# Seminar notes: designing a minibinder against a Peptidase M14 domain-containing protein

The target is a Peptidase M14 domain-containing protein from the FCB group of bacteria.

Target sequence: MRDFSQLVDRYEALLRTVYTGAVVGNVEGYPFYHLSLSGDSAAPQRWLLSAGMHGDEPAGHLALLEFLETDAQSLQGRVDLNILPCINPWGYIHDRRENAQAIDINRAFEDKDLAEVRLCKTGLETQHFDLFLEFHEDWEFD

Starting binder sequence: MKEIKVKIVEEEDEDGKRVEVTIKVKIGDHVLVIKFSRKRSIKSLSESDLEAALEKLLEETSDDDDDEDDLELVVEVAKEILLELLD

Here is the predicted structure of the unmutated complex.
């Protein structure tokens, strides 16, 4: 089982830099984070960055974190970023593709009764995103 | 050994064109995937042009076999594409 506190420590460290954010709820007792990077431009593009929809893809979580800790900070002022750094905390901890209810969140992302889906959308329901970016792993190169 | 593959899919819906770009970076037995999705076409980008640019980036960053270098490569790929799409 993976240690979720190591991700939380890095999220909290980011919140002490240029990022803002909050815990917007809990999934299976684990904090569900939203992070943001805001530009000061009157009408910037708005991007949504995400990782961790499948818990058996840990390199995706780490790639997004590395990006936020390094190169993404140069975007400050140029775009509005909303960030979902770990969509499936239970799956990350247990090395499972699905959530604790054995549901593949990707196939159920229109189901607002799922806690993970509801928390992803919390506060973002009325926003228009110009770009979505997701980090994953795969078993097939083709 | 590191390999890059790019796939661009354009679909049309009621709001206009939607573009999805999938970039796969093969590092040994692992495949890292970066997916981009936006509602406007990606101007001046083709699968072969993007693959060539990213393969050049790969040559510039492949001095080591360290796992940290692999993660840095994925981050650099994401940064390069996001800067191109900033327009």

Everything in this talk, structures and outcomes alike, is computed; no assay has measured whether any of these designs binds.

## Around position 33 and the second helix

The first candidate carries two substitutions: valine 33 to isoleucine, in the middle of the binder's third strand, and leucine 86 to phenylalanine, near the end of its second helix. In silico, this pair should lower affinity for the target, so the starting design remains the best design so far. There, the binder's Val33 pairs backbone to backbone with the target's His136 and also touches it with its side chain, while Leu86 rests on the target's Trp47 and Val79. With both changes in place, the model gives no placement we can trust, so the contacts can't tell us which substitution does the harm.

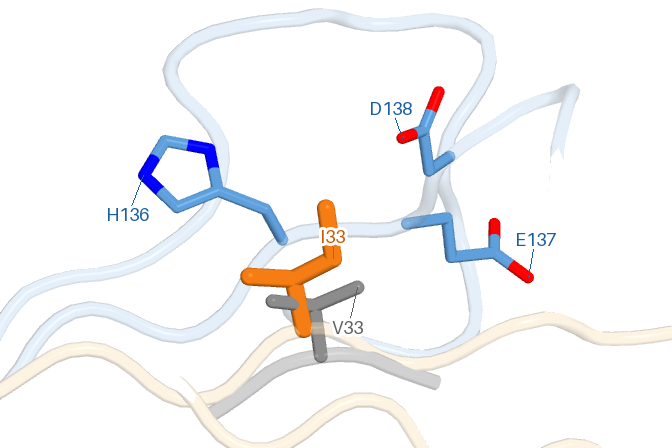
Valine 33 to isoleucine beside the target's His136, Glu137 and Asp138, with the old side chain in gray, the new one in orange and the target in blue. These views use one predicted model apiece and draw its polar contacts as dashes; the discussion ignores those that don't recur across predictions.

The next candidate, again built on the starting design, combines valine 33 to methionine, alanine 78 to aspartate in the second helix, and leucine 86 to tyrosine. The triple substitution is predicted to reduce affinity for the target by a large margin, and it is set aside. In the starting design, Ala78 sits against the target's Phe135. A charged aspartate is probably a poor partner for that greasy ring, though the three changes come together and the binding pose is again unreliable.

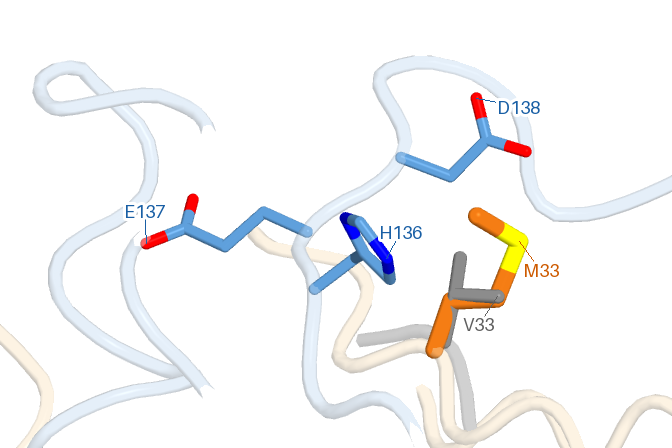
Valine 33 to methionine, with the target's His136, Glu137 and Asp138.

Now valine 33 to isoleucine returns, this time with isoleucine 42 to valine, in the loop after the third strand, and valine 74 to lysine, in the second helix. Following these substitutions, this binder is expected to bind the target more tightly, and all three are carried forward. Ile33 keeps both the backbone pairing and the side-chain contact with His136. Position 42 has no steady target contact before or after. At 74, valine's contact with the target's Phe135 gives way to a salt bridge between Lys74 and Glu137, a pairing of opposite charges that may help. The whole pose also shifts: the binder's Arg18 now hydrogen-bonds to the backbone of Phe129, and Lys39 pairs backbone to backbone with Asp130. Credit therefore stays shared.

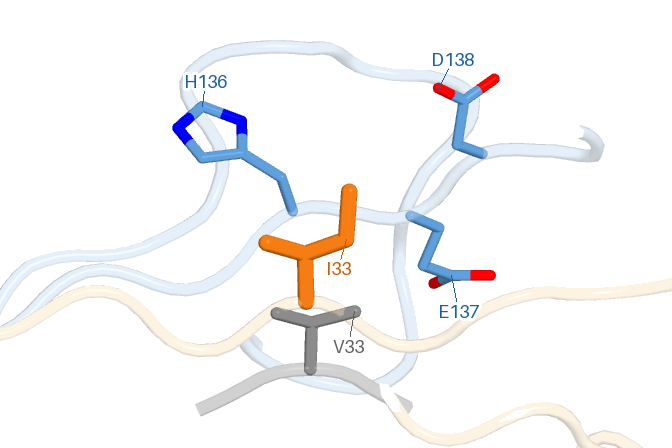
Valine 33 to isoleucine in the second combination, with the target's His136, Glu137 and Asp138.

## Arg18 and the middle of the second helix

This candidate takes arginine 18 to asparagine in the second strand, and leucine 32 to tyrosine and arginine 38 to alanine in the third. In silico, the trio should lower affinity for the target severely, so the best design so far stands. In that design, Arg18 hydrogen-bonds to the backbone of the target's Phe129 and Asp130 and lies against Phe132. Arg38 covers Leu131, and Leu32 only grazes His136 and Glu137. The variant's pose can't be trusted, but the shorter side chains at 18 and 38 probably give up reach.

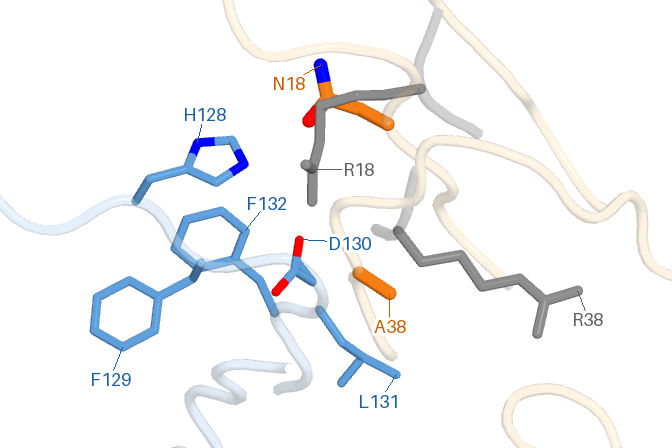
Arginine 18 to asparagine and arginine 38 to alanine, laid onto the earlier design's pose near the target's His128 to Phe132.

Next come aspartate 15 to asparagine in a loop, lysine 74 to alanine, and leucine 82 to phenylalanine, the last two in the second helix. The combined substitution is predicted to reduce affinity for the target greatly, and none of it is kept. Before the change, Asp15 has only a marginal contact with the target's His128, Lys74 forms its salt bridge with Glu137, and Leu82 nestles among Leu64, Phe67, Leu133 and Phe135. Alanine has no charge to offer Glu137, which may be part of the loss. The model finds no dependable pose, so the shares can't be divided.

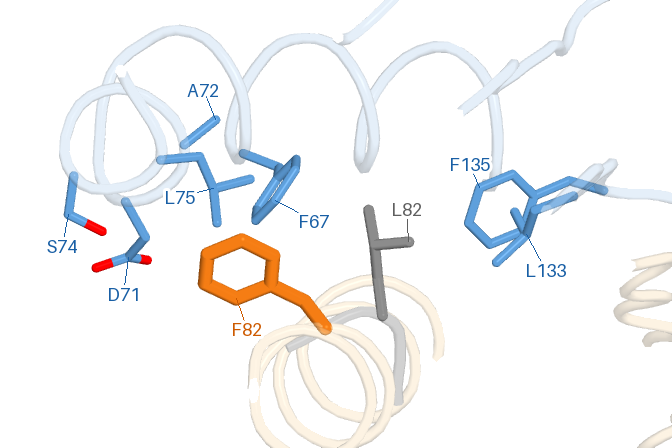
Leucine 82 to phenylalanine, laid onto the earlier design's pose, with target residues including Phe67, Leu133 and Phe135.

The following candidate pairs glutamate 3 to lysine, in the loop before the first strand, with valine 75 to isoleucine, in the second helix. Following this pair, the binder is expected to bind the target about as tightly as the best design so far, which is retained. Ile75 holds the same three target residues as Val75: Ala59, Leu62 and Ala63. That makes sense for two greasy side chains of similar size. Lys3 keeps only a faint version of Glu3's contact with Phe141.

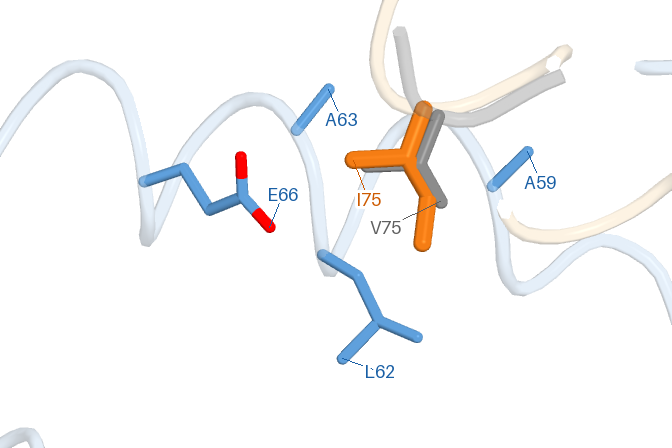
Valine 75 to isoleucine, with the target's Ala59, Leu62, Ala63 and Glu66.

## The helix end and the third strand

Here arginine 38 to lysine, in the third strand, joins leucine 86 to phenylalanine, near the helix end. In silico, the two together should raise affinity for the target, and both are carried forward. Lys38 still lies along the target's Leu131, as Arg38 does. Phe86 keeps Trp47 and Phe67, gives up Leu49 and Leu131, and reaches Leu75, Val79 and Leu81, while its own backbone hydrogen-bonds to Arg78. The larger ring probably suits this greasy patch in the present pose. The same ring appears in the first candidate, which fares worse, so context seems to matter, and neither substitution is tested alone here.

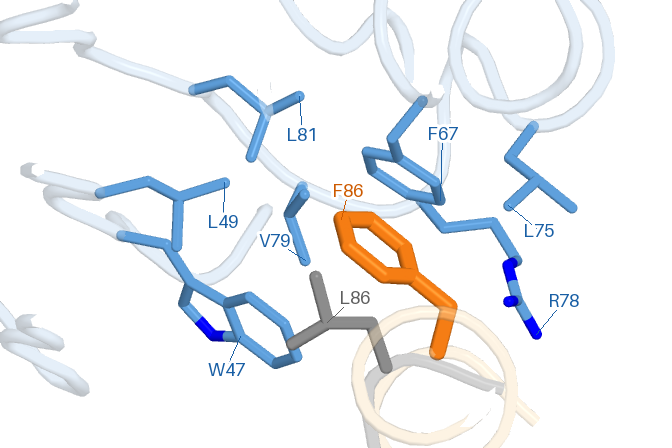
Leucine 86 to phenylalanine, with target residues including Trp47, Phe67, Leu75 and Arg78.

A single substitution follows: lysine 39 to tyrosine, at the end of the third strand. The lysine 39 to tyrosine substitution is predicted to reduce affinity for the target, so lysine stays. The backbone pairing with the target's Asp130 survives, but the side chain's salt bridge with Asp130 disappears, and Tyr39 leans on His128 instead. An uncharged tyrosine can't replace that charge pairing, which is the likely reason for the drop.

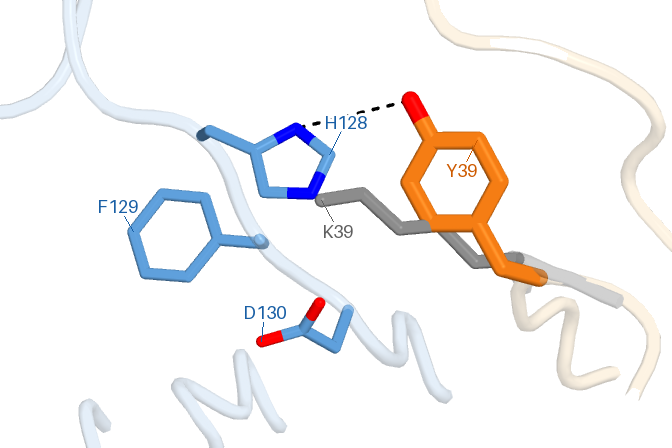
Lysine 39 to tyrosine, with the target's His128, Phe129 and Asp130.

Another single substitution is isoleucine 34 to valine, in the middle of the third strand. Following it, this binder is expected to bind the target more tightly, and Val34 is carried forward. Both side chains touch the target's Leu133 and Phe135, so the local contacts don't explain the gain. Elsewhere, the binder's Lys79 trades its salt bridge with Glu66 for one with Asp71 and adds a hydrogen bond to Thr70. Perhaps the slightly smaller valine simply fits more comfortably.

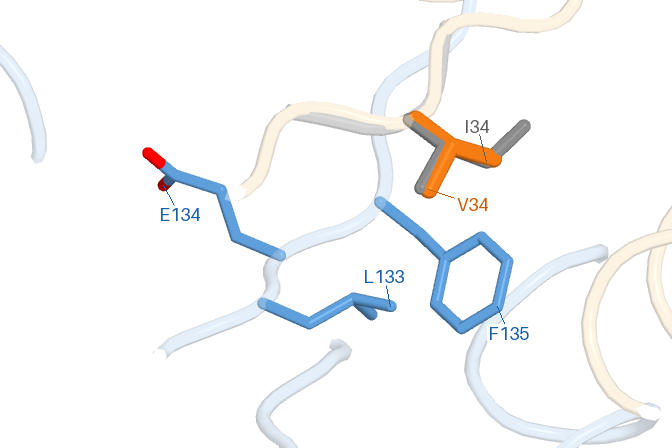
Isoleucine 34 to valine, with the target's Leu133, Glu134 and Phe135.

## Helix positions over Leu62, Phe67 and Asp71

This candidate combines valine 25 to threonine, in the second strand, with leucine 82 to valine, in the second helix. In silico, the pair should lower affinity for the target by a wide margin, and the best design so far is unchanged. Val25 has only a slight contact with the target's Phe141, whereas Leu82 touches Leu64, Phe67 and Phe135. Valine is smaller than leucine and may fill that greasy site less well. With no reliable pose for the variant, this remains a guess.

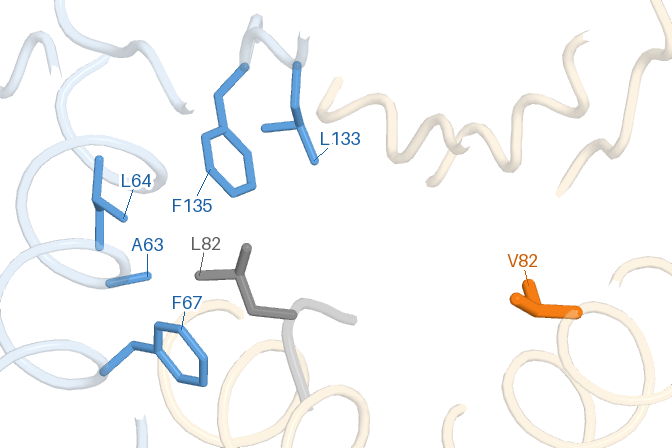
Leucine 82 to valine, laid onto the earlier design's pose, with target residues including Leu64, Phe67 and Phe135.

Three substitutions come next: valine 34 to leucine in the third strand, and leucine 71 to methionine and lysine 79 to arginine in the second helix. Together they are predicted to reduce affinity for the target sharply, and all are dropped. Leu34 keeps Phe135 but loses Leu133. Met71 retains Pro58, Ala59 and Leu62. Arg79 preserves the salt bridge with Asp71 but not the hydrogen bond to Thr70. Farther away, the binder's Lys7 loses its contacts with Phe141 and Asp142. The bulkier leucine at 34 may fit poorly, but the trio can't be separated.

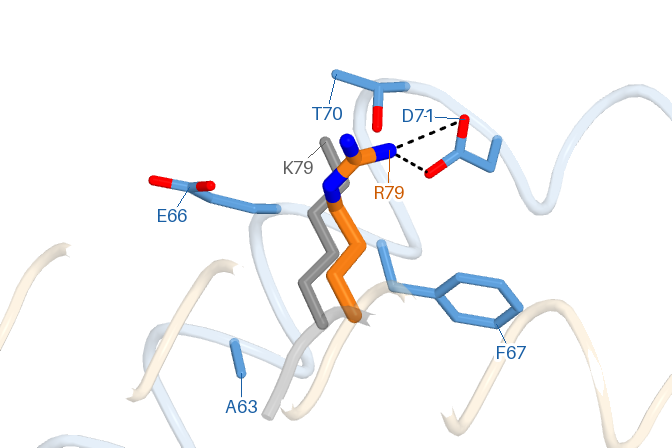
Lysine 79 to arginine, with target residues including Glu66, Phe67, Thr70 and Asp71.

Now lysine 7 to leucine, in the first strand, is joined by valine 42 to arginine, in the loop, and valine 75 to glutamine, in the helix. Following these changes, the binder is expected to bind the target far less tightly, and the best design so far holds. Lys7 had hydrogen-bonded to the backbone of Phe141, lain against its ring and formed a salt bridge with Asp142; Leu7 has no steady contact at all. Arg42 loses Val42's contact with Asp130, and Gln75 keeps Leu62 but not Ala59 or Ala63. Losing the charge at 7 probably hurts, though its share is unknown.

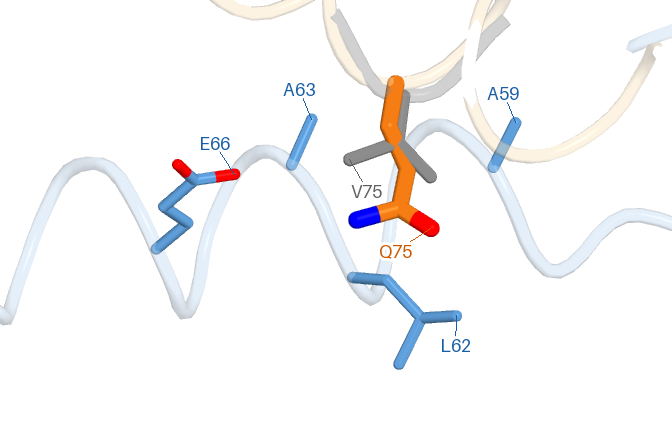
Valine 75 to glutamine, with the target's Ala59, Leu62, Ala63 and Glu66.

## The first strand and the ends of the third

The next candidate makes lysine 5 to arginine, in the first strand, and phenylalanine 36 to isoleucine, in the third. In silico, this pair should raise affinity for the target, and both substitutions are carried forward. The contacts barely move: position 5 stays against the target's Phe141, and position 36 stays against Leu131 and Leu133. Each replacement keeps the broad character of the original, positive at 5 and greasy at 36, but nothing in the contacts accounts for the improvement.

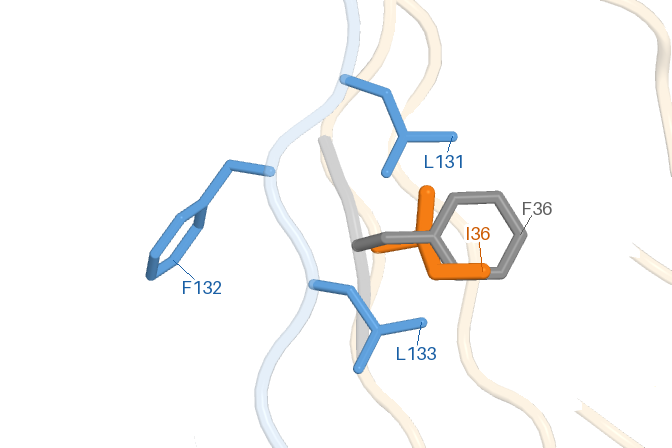
Phenylalanine 36 to isoleucine, with the target's Leu131, Phe132 and Leu133.

Arginine 18 to tryptophan, in the second strand, is then combined with alanine 78 to glycine, in the second helix. The double substitution is predicted to reduce affinity for the target, and neither change is kept. Trp18 lies against the target's Asp130 and Phe132 but loses Arg18's hydrogen bond to the backbone of Phe129. Gly78 is left with only a slight contact with Ala63 and Phe135. Glycine has no side chain to cover Phe135, a plausible part of the loss.

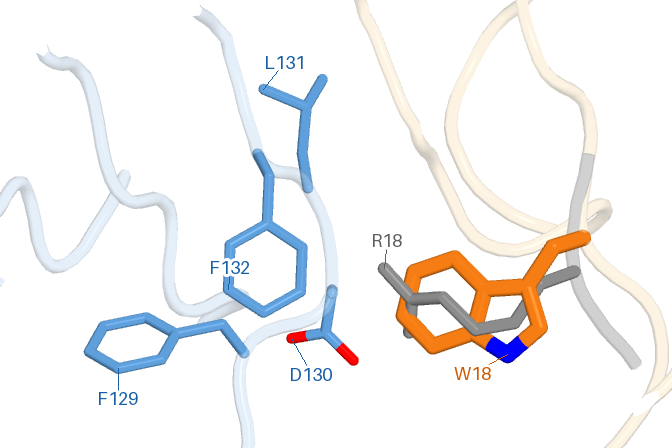
Arginine 18 to tryptophan, with the target's Phe129, Asp130, Leu131 and Phe132.

Lysine 39 to tyrosine is tried again by itself, now on the updated best design. Following this substitution, the binder is expected to bind the target much less tightly, and Lys39 remains. As before, the backbone pairing with Asp130 persists while the salt bridge goes. Tyr39 touches both His128 and Asp130, yet those contacts don't seem to make up for the missing charge.

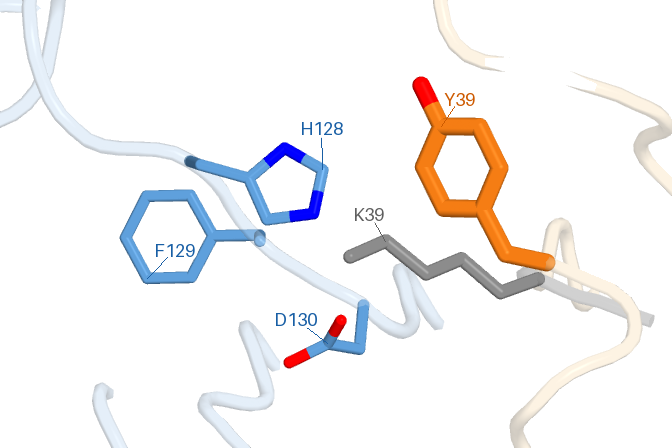
Lysine 39 to tyrosine on the updated design, with the target's His128, Phe129 and Asp130.

## A loop, a helix flank and Phe141

Glutamate 14 to aspartate is a single substitution in a binder loop. In silico, it should not noticeably alter affinity for the target, and the best design so far is retained. Neither side chain has a steady target contact. Both carry the same negative charge, so a quiet result is unsurprising.

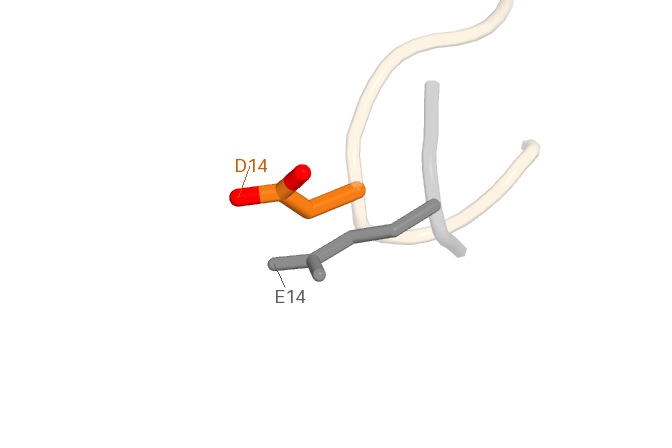
Glutamate 14 to aspartate, with no target residue close enough to be drawn.

Leucine 83 to arginine is a lone substitution in the second helix. It is predicted to be roughly neutral with respect to affinity for the target, and it is not carried forward. Arg83 keeps Leu83's contact with Phe67 and forms a salt bridge with Asp71. Meanwhile, the binder's Lys79 gives up its own salt bridge with Asp71 and its hydrogen bond to Thr70, turning to Glu66. One charge pairing probably offsets another.

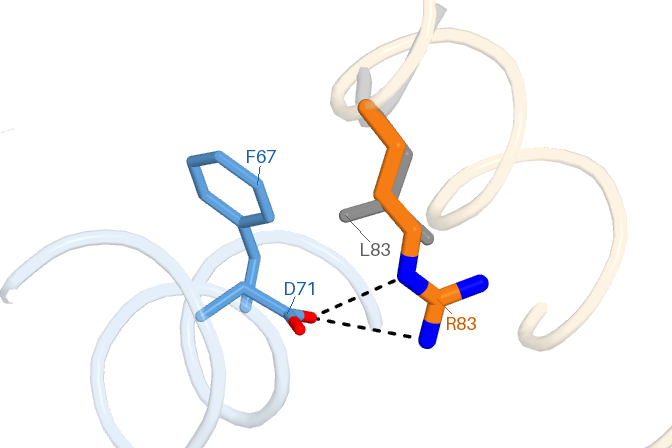
Leucine 83 to arginine, with the target's Phe67 and Asp71.

Lysine 26 to arginine, in the second strand, is also made alone. Following this substitution, the binder is expected to bind the target less tightly, so Lys26 stays. Both side chains are positive and both touch the target's Phe141, so the local contacts don't explain the drop. Nearby contacts do rearrange: Arg5 gains a salt bridge with Asp142, while Lys7 loses Phe141 and Arg18 loses its hydrogen bond to the backbone of Phe129.

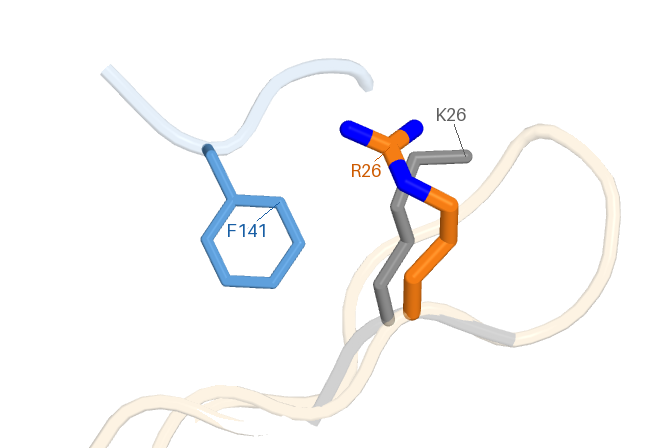
Lysine 26 to arginine, with the target's Phe141.

## The overall best design

The overall best is the design completed by lysine 5 to arginine and phenylalanine 36 to isoleucine. It also carries Ile33, Val34, Lys38, Val42, Lys74 and Phe86, and it is predicted to bind far more tightly than the starting design.

Overall best binder sequence: MKEIRVKIVEEEDEDGKRVEVTIKVKIGDHVLIVKISKKRSVKSLSESDLEAALEKLLEETSDDDDDEDDLELKVEVAKEILLELFD

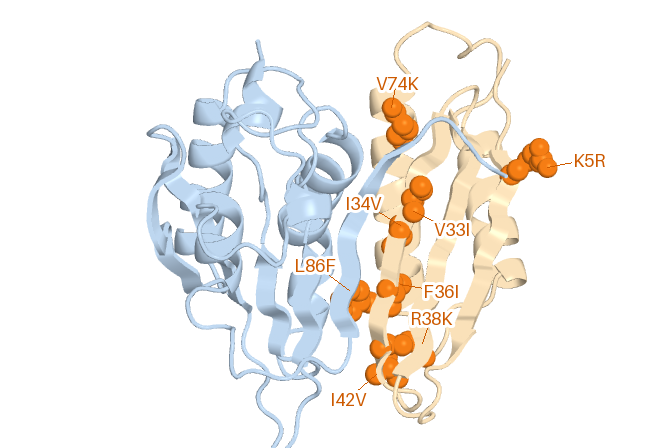
The whole final complex, with the target in pale blue, the binder in pale orange and the side chains that differ from the start as orange spheres.

## What this target wants from a binder

The predictions favor a third strand that pairs backbone to backbone with the target from Asp130 to Asp138. Along it, compact greasy side chains suit positions 34 and 36, facing Leu131, Leu133 and Phe135. Valine at 34 is supported by a test on its own; isoleucine at 36 arrives with a partner. Position 39 has the clearest charge preference: lysine faces Asp130, and tyrosine fares worse both times it is tried alone.

The second helix wants a greasy face. Leucine at 82, alanine at 78 and valine or isoleucine at 75 fit the predictions, while polar, charged or resized replacements there appear only in losing combinations, so their separate costs are uncertain. Phenylalanine at 86 looks favorable in the later pose, but not in the first combination. Lysine at 74 can meet Glu137, and lysine at 79 can meet Asp71.

Around Phe141 and Asp142, positive side chains at 5, 7 and 26 seem suitable, but they aren't interchangeable: arginine at 26 alone is predicted to weaken binding. Arg18 also looks worth keeping for its hydrogen bond to the backbone of Phe129, although both of its replacements come with other changes.

The predictions advise against removing positive charge near Asp130, and they give reason for caution about doing so near Glu137 or Asp142, or placing polar groups on the helix's greasy face. They also suggest retesting a substitution when the pose changes, since isoleucine 33 and phenylalanine 86 each appear in both losing and winning company.